Fitting a nanobody to L-rhamnose mutarotase

How does one binder satisfy a surface that is both greasy and charged? This site on L-rhamnose mutarotase from Lentisphaera sets aromatic rings and prolines beside acidic and basic side chains. A nanobody has to cover the nonpolar parts without burying polar groups that have no partner.

The target sequence: MSEAIYGSTNPKESLDKDSVQRFGSMVELDLEKEAYYRELHANVWEGVQAKIHECNIRNYNIFVAPINGKKYLFSFFEYVGTDLEADMGKFPQDEETLRWWKETDPCQKRVEGTPDGEQWLGLERVFYQA

The starting nanobody: QVQLQESGGGLVQAGGSLRLSCAASGSDIDVFNMGWYRQAPGKQRELVAHSEPRYPPTYADSVKGRFTISRDNAKNTVYLQMNSLKPEDTAVYYCNAHPSQLPPVIFDYWGQGTQVTVSS

Here is the predicted structure of the unmutated complex.
């Protein structure tokens, strides 16, 4: 296991100097459901968008990458709130978010290395410049 | 608020069986990873069994073949069937839920625990 290497453009602190936390993650896209996944994310339900904003998530991106005959989703977002656990806890209490997850979850496959009980593999950041 | 309520613990003789239940309220468990953990006096809390919506369940080595985790989505409840109980299974058993679609930042709901005591 390689050790992390920290420096001025890869700081150890998870909270950046602008008081924002930044998260990257990945998951495999089920090719049989790619078209549905793309349709869902081209027209995200209004209530889902509102909940994401309410939970202090900003600049949320999901990228698709074709690799070795498969496709992967890479996500990035910024958290601008002050209590990550409390804000994340609002999602599973929202009925529209739960209905949304029932549509998106089957389109995604866990990648090797994802911790037990998680769907998205959290990615290690190696570079940050404001 | 999502709340988890365990039940079914108690005193049982070695070789016996118990069925633990974890009823969830405030959210549907369909998109949650559900787990059972246990903690014996003086020991760290350990994973016993884990159920994910679209994956086979997983078990700690010490309970494989004896314990079975299952779900009843209509009752919003997860179960732990414990057979061939041993004195070393004595512990407080906790139900855990984690929404699998959330970012990799850990966020878990926990129940209050139910005591299981296995007498020799």
């Amino acid at each position: 296991m390689s050790e992390a290497i920290y420096g001025s453009t890869n700081p150890k602190e998870s909270l950046d100097k602008d008081s924002v936390q930044r998260f990257g993650s990945m998951v495999e896209l089920d090719l049989e459901k790619e078209a549905y996944y793309r349709e869902l994310h081209a027209n995200v339900w209004e209530g889902v968008q509102a909940k994401i904003h309410e939970c202090n998530i900003r600049n949320y991106n999901i990228f698709v990458a074709p690799i070795n005959g498969k496709k992967y989703l890479f996500s990035f977002f910024e958290y601008v709130g002050t209590d990550l656990e409390a804000d994340m806890g609002k999602f599973p209490q929202d009925e529209e978010t739960l209905r949304w997850w029932k549509e998106t979850d089957p389109c995604q496959k866990r990648v090797e290395g994802t911790p037990d009980g998680e769907q998205w593999l959290g990615l290690e950041r190696v570079f940050y410049q404001a | 608020q999502v709340q988890l309520q365990e039940s079914g613990g108690g005193l049982v003789q070695a070789g016996g069986s118990l069925r633990l239940s974890c009823a969830a309220s405030g959210s549907d468990i369909d998109v949650f990873n559900m787990g059972w953990y246990r903690q014996a006096p003086g020991k760290q809390r350990e994973l016993v069994a884990h159920s994910e919506p679209r994956y086979p369940p997983t078990y700690a080595d010490s309970v494989k073949g004896r314990f079975t985790i299952s779900r009843d989505n209509a009752k919003n409840t997860v179960y732990l069937q414990m057979n061939s109980l041993k004195p070393e299974d004595t512990a407080v058993y906790y139900c855990n839920a984690h929404p699998s679609q959330l970012p990799p930042v850990i966020f878990d709901y926990w129940g209050q625990g139910t005591q299981v005591t296995v007498s020799s």

Numbering runs sequentially along each chain, rather than by an antibody scheme. All structures here are models, and every binding effect is computed from them, with nothing measured. Each variant makes swaps in the nanobody and is compared with the reference, the best design so far, which at first is the starting sequence.

What happens when the CDR3 loop takes P99W, S100H and Y109F together? Predicted binding stays about the same. The new Trp99 keeps proline's packing on the target's Pro92 and Trp101 and adds Phe91, while the new His100 rests against target Glu118. Phe109, lacking a hydroxyl, gives up tyrosine's hydrogen bond to the target's Gly89 backbone. Gains and losses may cancel, and the reference stands.

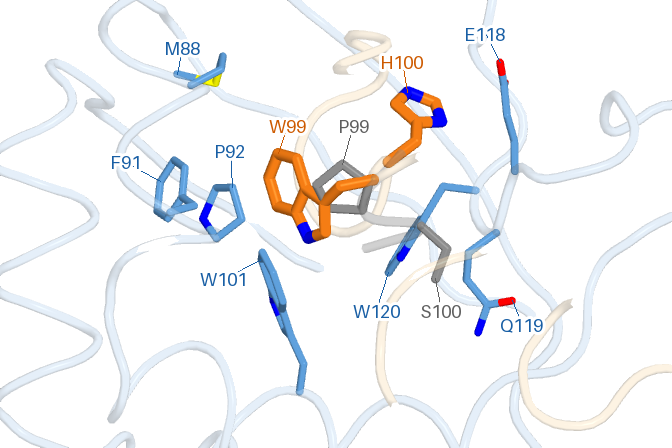
S100H and P99W near target Phe91, Pro92, Trp101 and Glu118, with old side chains gray, new ones orange and target residues blue. Each close-up shows one of several predicted models, with close polar atoms joined by dashes; the description keeps to bonds found in a majority of the models.

How about R54G and Y55G in CDR2, with Q101R in CDR3? This variant is predicted to bind more weakly, and the model cannot place it reliably. In the reference, the binder's Arg54 forms a salt bridge with target Asp105, Tyr55 lies against target Arg110, and Gln101 hydrogen bonds to target Asp105 and Gln108. Two adjacent glycines remove side chains and may loosen the loop.

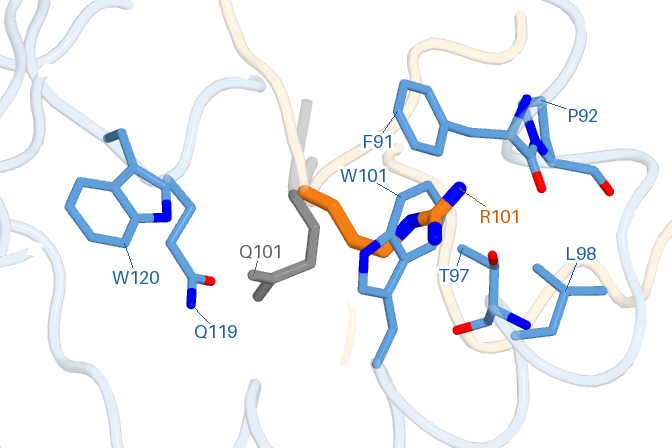
Q101R, with the variant laid onto the earlier design's pose, near target Trp101, Gln119 and Trp120.

What do F32K in CDR1 and P99I and P104D in CDR3 do? Predicted binding weakens, with no dependable docking geometry. The binder's Phe32 and Pro99 both rested on target Pro92, and its Pro104 only grazed target Ser25 and Gly122. Putting charges in place of nonpolar side chains could be costly, as could freeing a loop from two prolines.

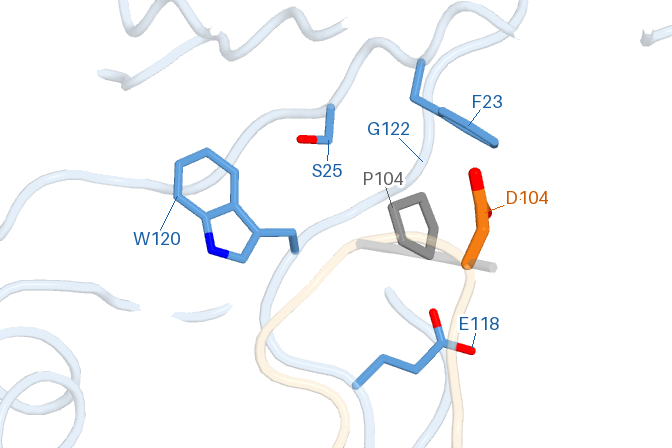
P104D near target Phe23, Ser25, Trp120 and Gly122.

Next, what of V31E, Y55T and F107N, one in each CDR? The variant is expected to bind more weakly, and its position on the target is uncertain. The binder's Val31 had packed against target Trp101 and Lys102, Tyr55 against Arg110, and Phe107 against Gly89. All three swaps trade nonpolar surface for polar groups, which plausibly erodes that packing.

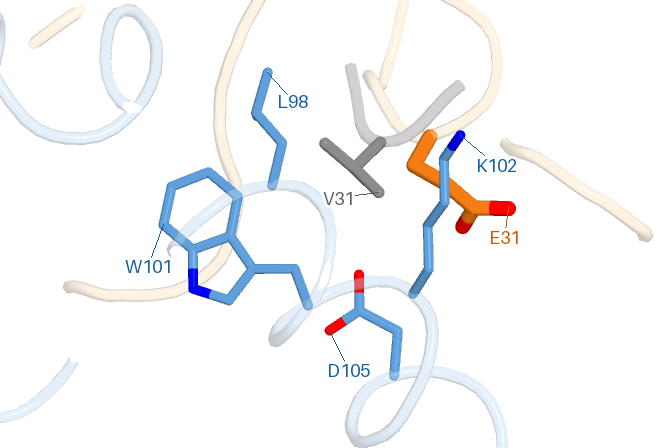
V31E near target Leu98, Trp101, Lys102 and Asp105.

How do R54G and Q101R fare alongside L102F in CDR3? Predicted binding is essentially unchanged. The binder's Gly54 makes no lasting contact, but its Arg101 now supplies the salt bridge to target Asp105. The new Phe102 keeps target Phe91 and trades Trp101 for Ile57 and Tyr60. Set against the earlier variant with R54G and Q101R, this suggests that keeping Tyr55, adding Phe102, or both make the difference.

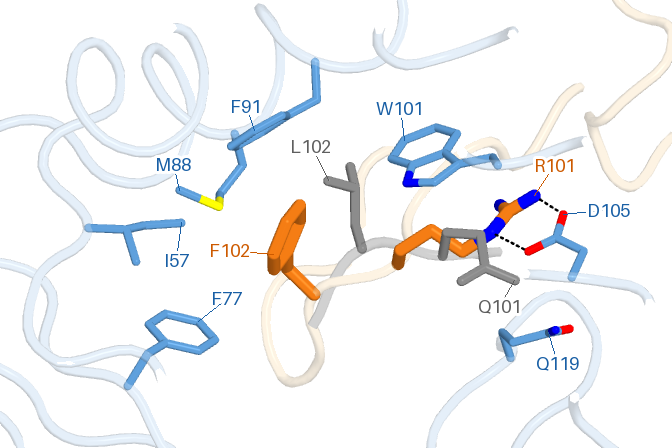
Q101R and L102F near target Ile57, Phe91, Trp101 and Asp105.

What follows from E52D in CDR2, with S100P and Y109N in CDR3? The prediction is weaker binding, without a settled pose. The binder's Glu52 had paired with target Arg110, Ser100 had brushed target Gln119 and its neighbors, and Tyr109 had covered target Pro92. Proline restricts the backbone and asparagine offers no ring to pack with, so either could be responsible.

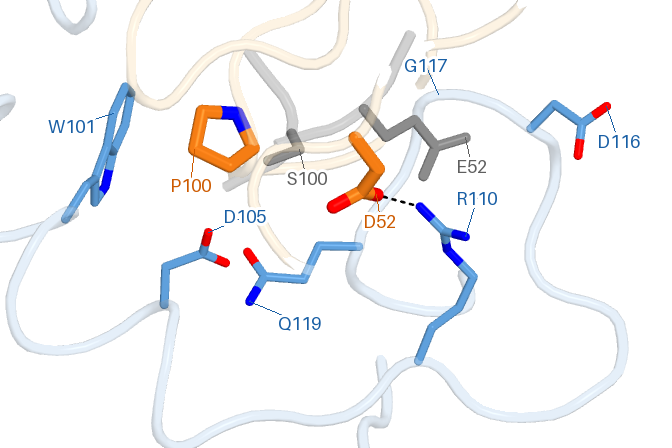
S100P and E52D near target Arg110, Gly117 and Gln119.

And the combination of E52I, R54G and Q101K? It too is predicted to bind more weakly, with no trustworthy placement. Isoleucine cannot replace the salt bridge from the binder's Glu52 to target Arg110, and glycine cannot replace Arg54's bridge to target Asp105. The new lysine might reach that aspartate, but the model cannot tell us.

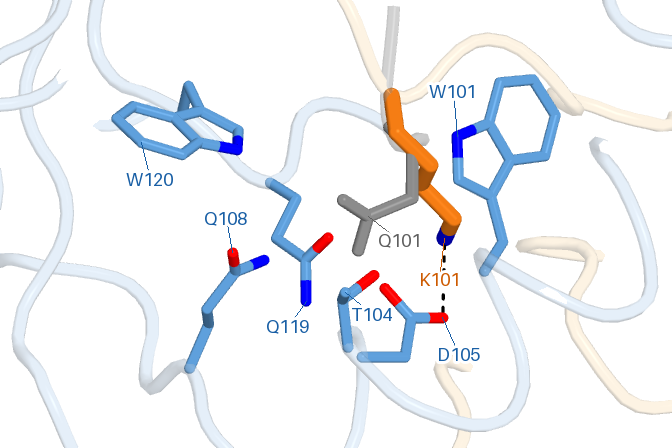
Q101K near target Trp101, Asp105, Gln108 and Gln119.

What does E52D do alone? Predicted binding holds level. The shorter acid still pairs with target Arg110, though it drops the hydrogen bond to the target's Gly117 backbone, and the binder's His98 gains one to target Glu118. Either acid seems to serve here, which points toward S100P or Y109N in the earlier trio. The reference keeps glutamate.

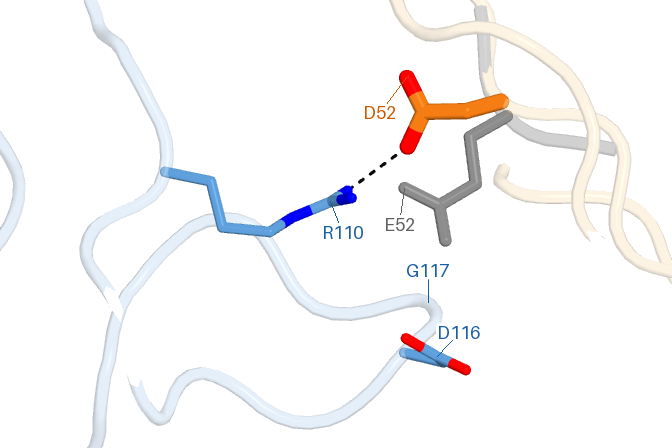
E52D near target Arg110, Asp116 and Gly117.

Where do R54I, P99H and Q101S lead? The variant is predicted to bind about as tightly as the reference. The binder's Ile54 keeps only arginine's packing on target Pro106, while the new His99 and Ser101 both touch target Trp101 and hydrogen bond to Asp105. Neutral donors can apparently stand in for a salt bridge to this aspartate.

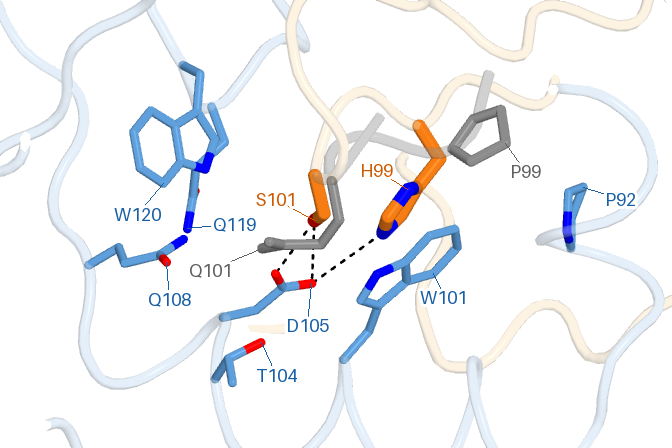
Q101S and P99H near target Pro92, Trp101 and Asp105.

What if the swaps are R54F, Q101Y and F107S? Computed binding is weaker, and no clear pose emerges. Large rings replace the binder's Arg54 and Gln101, both donors to target Asp105, while serine removes the ring that lay on target Gly89. The aspartate may be left without a well-placed partner, although no single swap can be blamed.

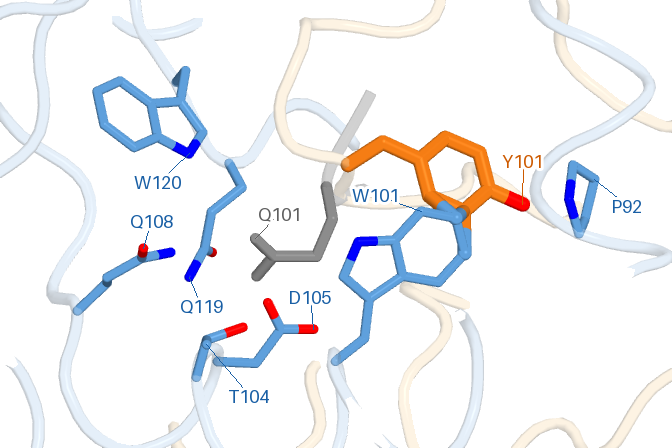
Q101Y near target Trp101, Asp105, Gln108 and Gln119.

How does V31I combine with R54G and Q101G? The result is weaker predicted binding and an unresolved placement. Glycines at binder positions 54 and 101 have no side chains to offer target Asp105, so nothing replaces the lost donors. Isoleucine also adds bulk where the binder's Val31 met target Trp101.

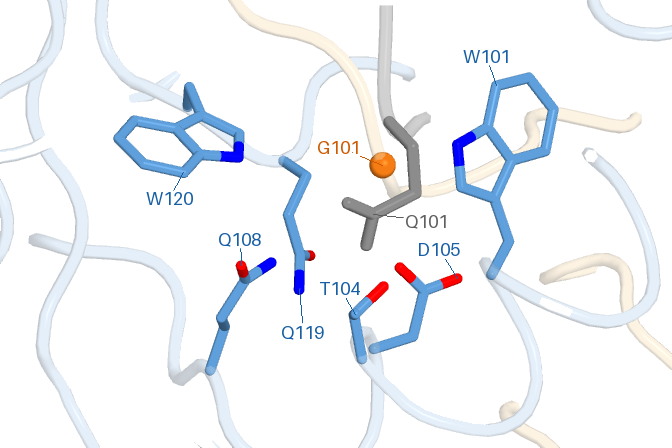
Q101G near target Trp101, Asp105 and Gln108.

What about V31W by itself? This variant is predicted to bind more weakly, and the model finds no convincing way to dock it. The binder's Val31 had nestled against target Trp101 and Lys102. With only one swap involved, the likely reading is that this spot suits a compact nonpolar side chain and has no room for an indole.

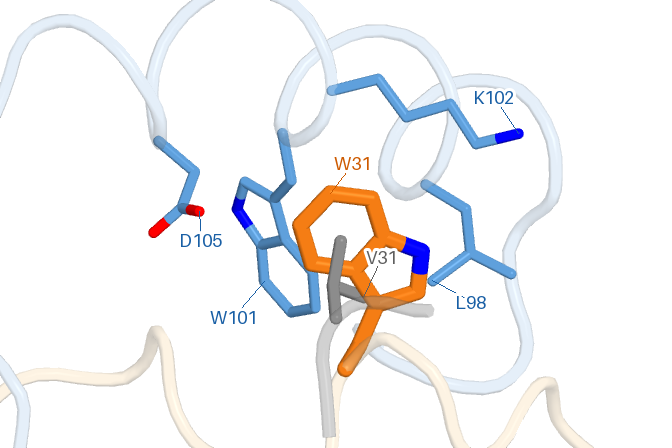
V31W near target Leu98, Trp101, Lys102 and Asp105.

And Q101H by itself? It is predicted to bind far more tightly and becomes the reference. Like glutamine, the binder's His101 lies against target Trp101 and hydrogen bonds to Asp105, but its other polar partner shifts from Gln108 to Gln119. Nearby, the binder's Ser100 forms a backbone-to-backbone hydrogen bond with that same Gln119, and His98 bonds to target Glu118, although Arg54 loses its salt bridge. A small, rigid ring with polar nitrogens may suit this spot because it can pack and hydrogen bond at once, steadying CDR3 against the target's loop.

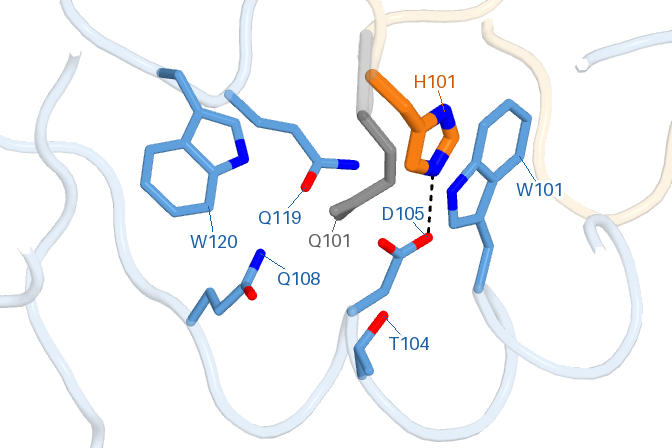
Q101H near target Trp101, Asp105, Gln108 and Gln119.

With His101 in place, what do S27P, D30S and F32Y do in CDR1? The variant is predicted to bind more weakly and is set aside. The binder's Pro27 touches target Gln93 but loses serine's hydrogen bond to the Pro92 backbone, which the new Tyr32 takes up. Its Ser30 offers target Lys102 a hydrogen bond where aspartate made a salt bridge. That lost charge pair may matter, as may a hydrogen bond lost between binder Ser100 and target Gln119.

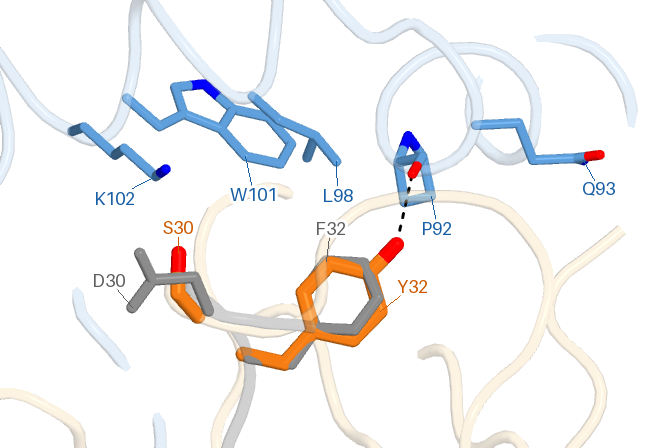
F32Y and D30S near target Pro92, Leu98 and Lys102.

What comes of D28N in CDR1, with P104Y and F107V in CDR3? Predicted binding is tighter, and all three swaps carry forward. The binder's Pro104 had by now settled against target Phe23, Phe77 and Met88. Tyr104 keeps Phe23, reaches Gly24 and Gly122, and hydrogen bonds to the target backbone at Gly24 and Leu123. Meanwhile the binder's Asn28 gives up a salt bridge to target Lys102, and Val107 only skims Gly89 and Pro92. Tyrosine looks the likeliest source of the gain, but it is not tested alone.

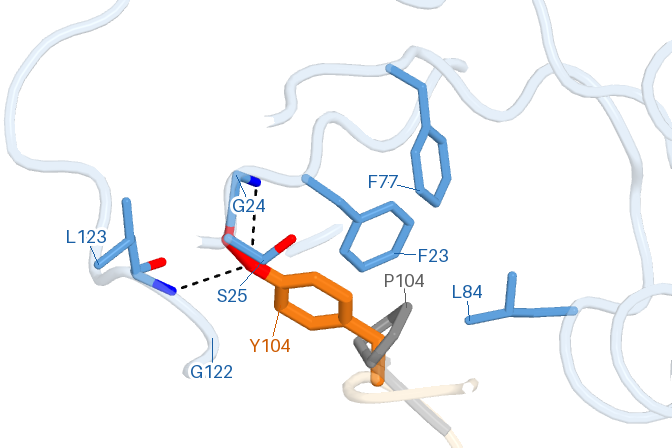
P104Y near target Phe23, Gly24, Phe77, Gly122 and Leu123.

On that background, how do F32L, P99V and I106L fare? The variant is predicted to bind more tightly and takes over as the reference. The binder's Val99 covers target Pro92 and Trp101, where proline had come to touch only Pro92. Its Leu32 loses phenylalanine's packing on target Pro92 and Leu98, and Leu106, like isoleucine, hardly meets target Glu85. Binder Tyr104 gains target Phe77 but lets go of Gly122 and Leu123. Valine's fit may help, though these mixed changes do not fully explain the result.

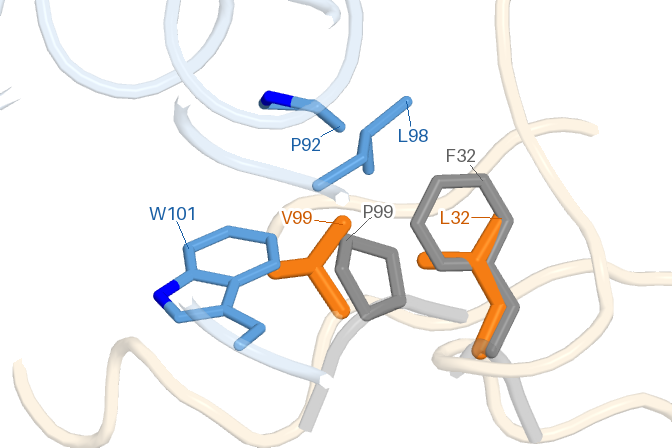
P99V and F32L near target Pro92, Leu98 and Trp101.

This last variant is the best overall, carrying D28N, F32L, P99V, Q101H, P104Y, I106L and F107V. Its interface is modelled with confidence, and it is predicted to bind far more tightly than the start.

Its sequence: QVQLQESGGGLVQAGGSLRLSCAASGSNIDVLNMGWYRQAPGKQRELVAHSEPRYPPTYADSVKGRFTISRDNAKNTVYLQMNSLKPEDTAVYYCNAHVSHLPYVLVDYWGQGTQVTVSS

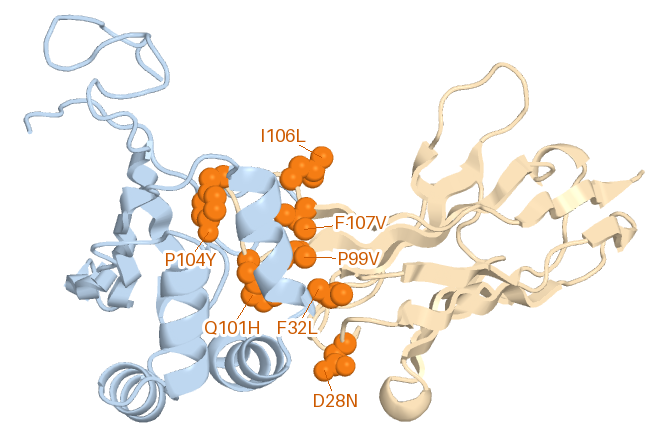
The final complex, with the target pale blue, the binder pale orange and side chains that differ from the start as orange spheres.

So what does this target want? The predictions most clearly favor histidine at binder position 101, packed on target Trp101 and hydrogen bonded to Asp105 and Gln119, with the binder's His98 and Ser100 holding target Glu118 and Gln119. The favored design also puts compact nonpolar side chains at binder positions 31 and 99 against target Trp101, and tyrosine at 104 against target Phe23, Phe77 and Met88, though the choices at 99 and 104 rest on grouped swaps. It keeps acids at binder positions 30 and 52 for target Lys102 and Arg110, and tyrosines at 55 and 109 over target Arg110 and Pro92.

The predictions argue against tryptophan at binder position 31. More tentatively, they disfavor leaving target Asp105 without a donor, stripping several CDR2 side chains at once, and replacing the nanobody's nonpolar contacts with charged groups.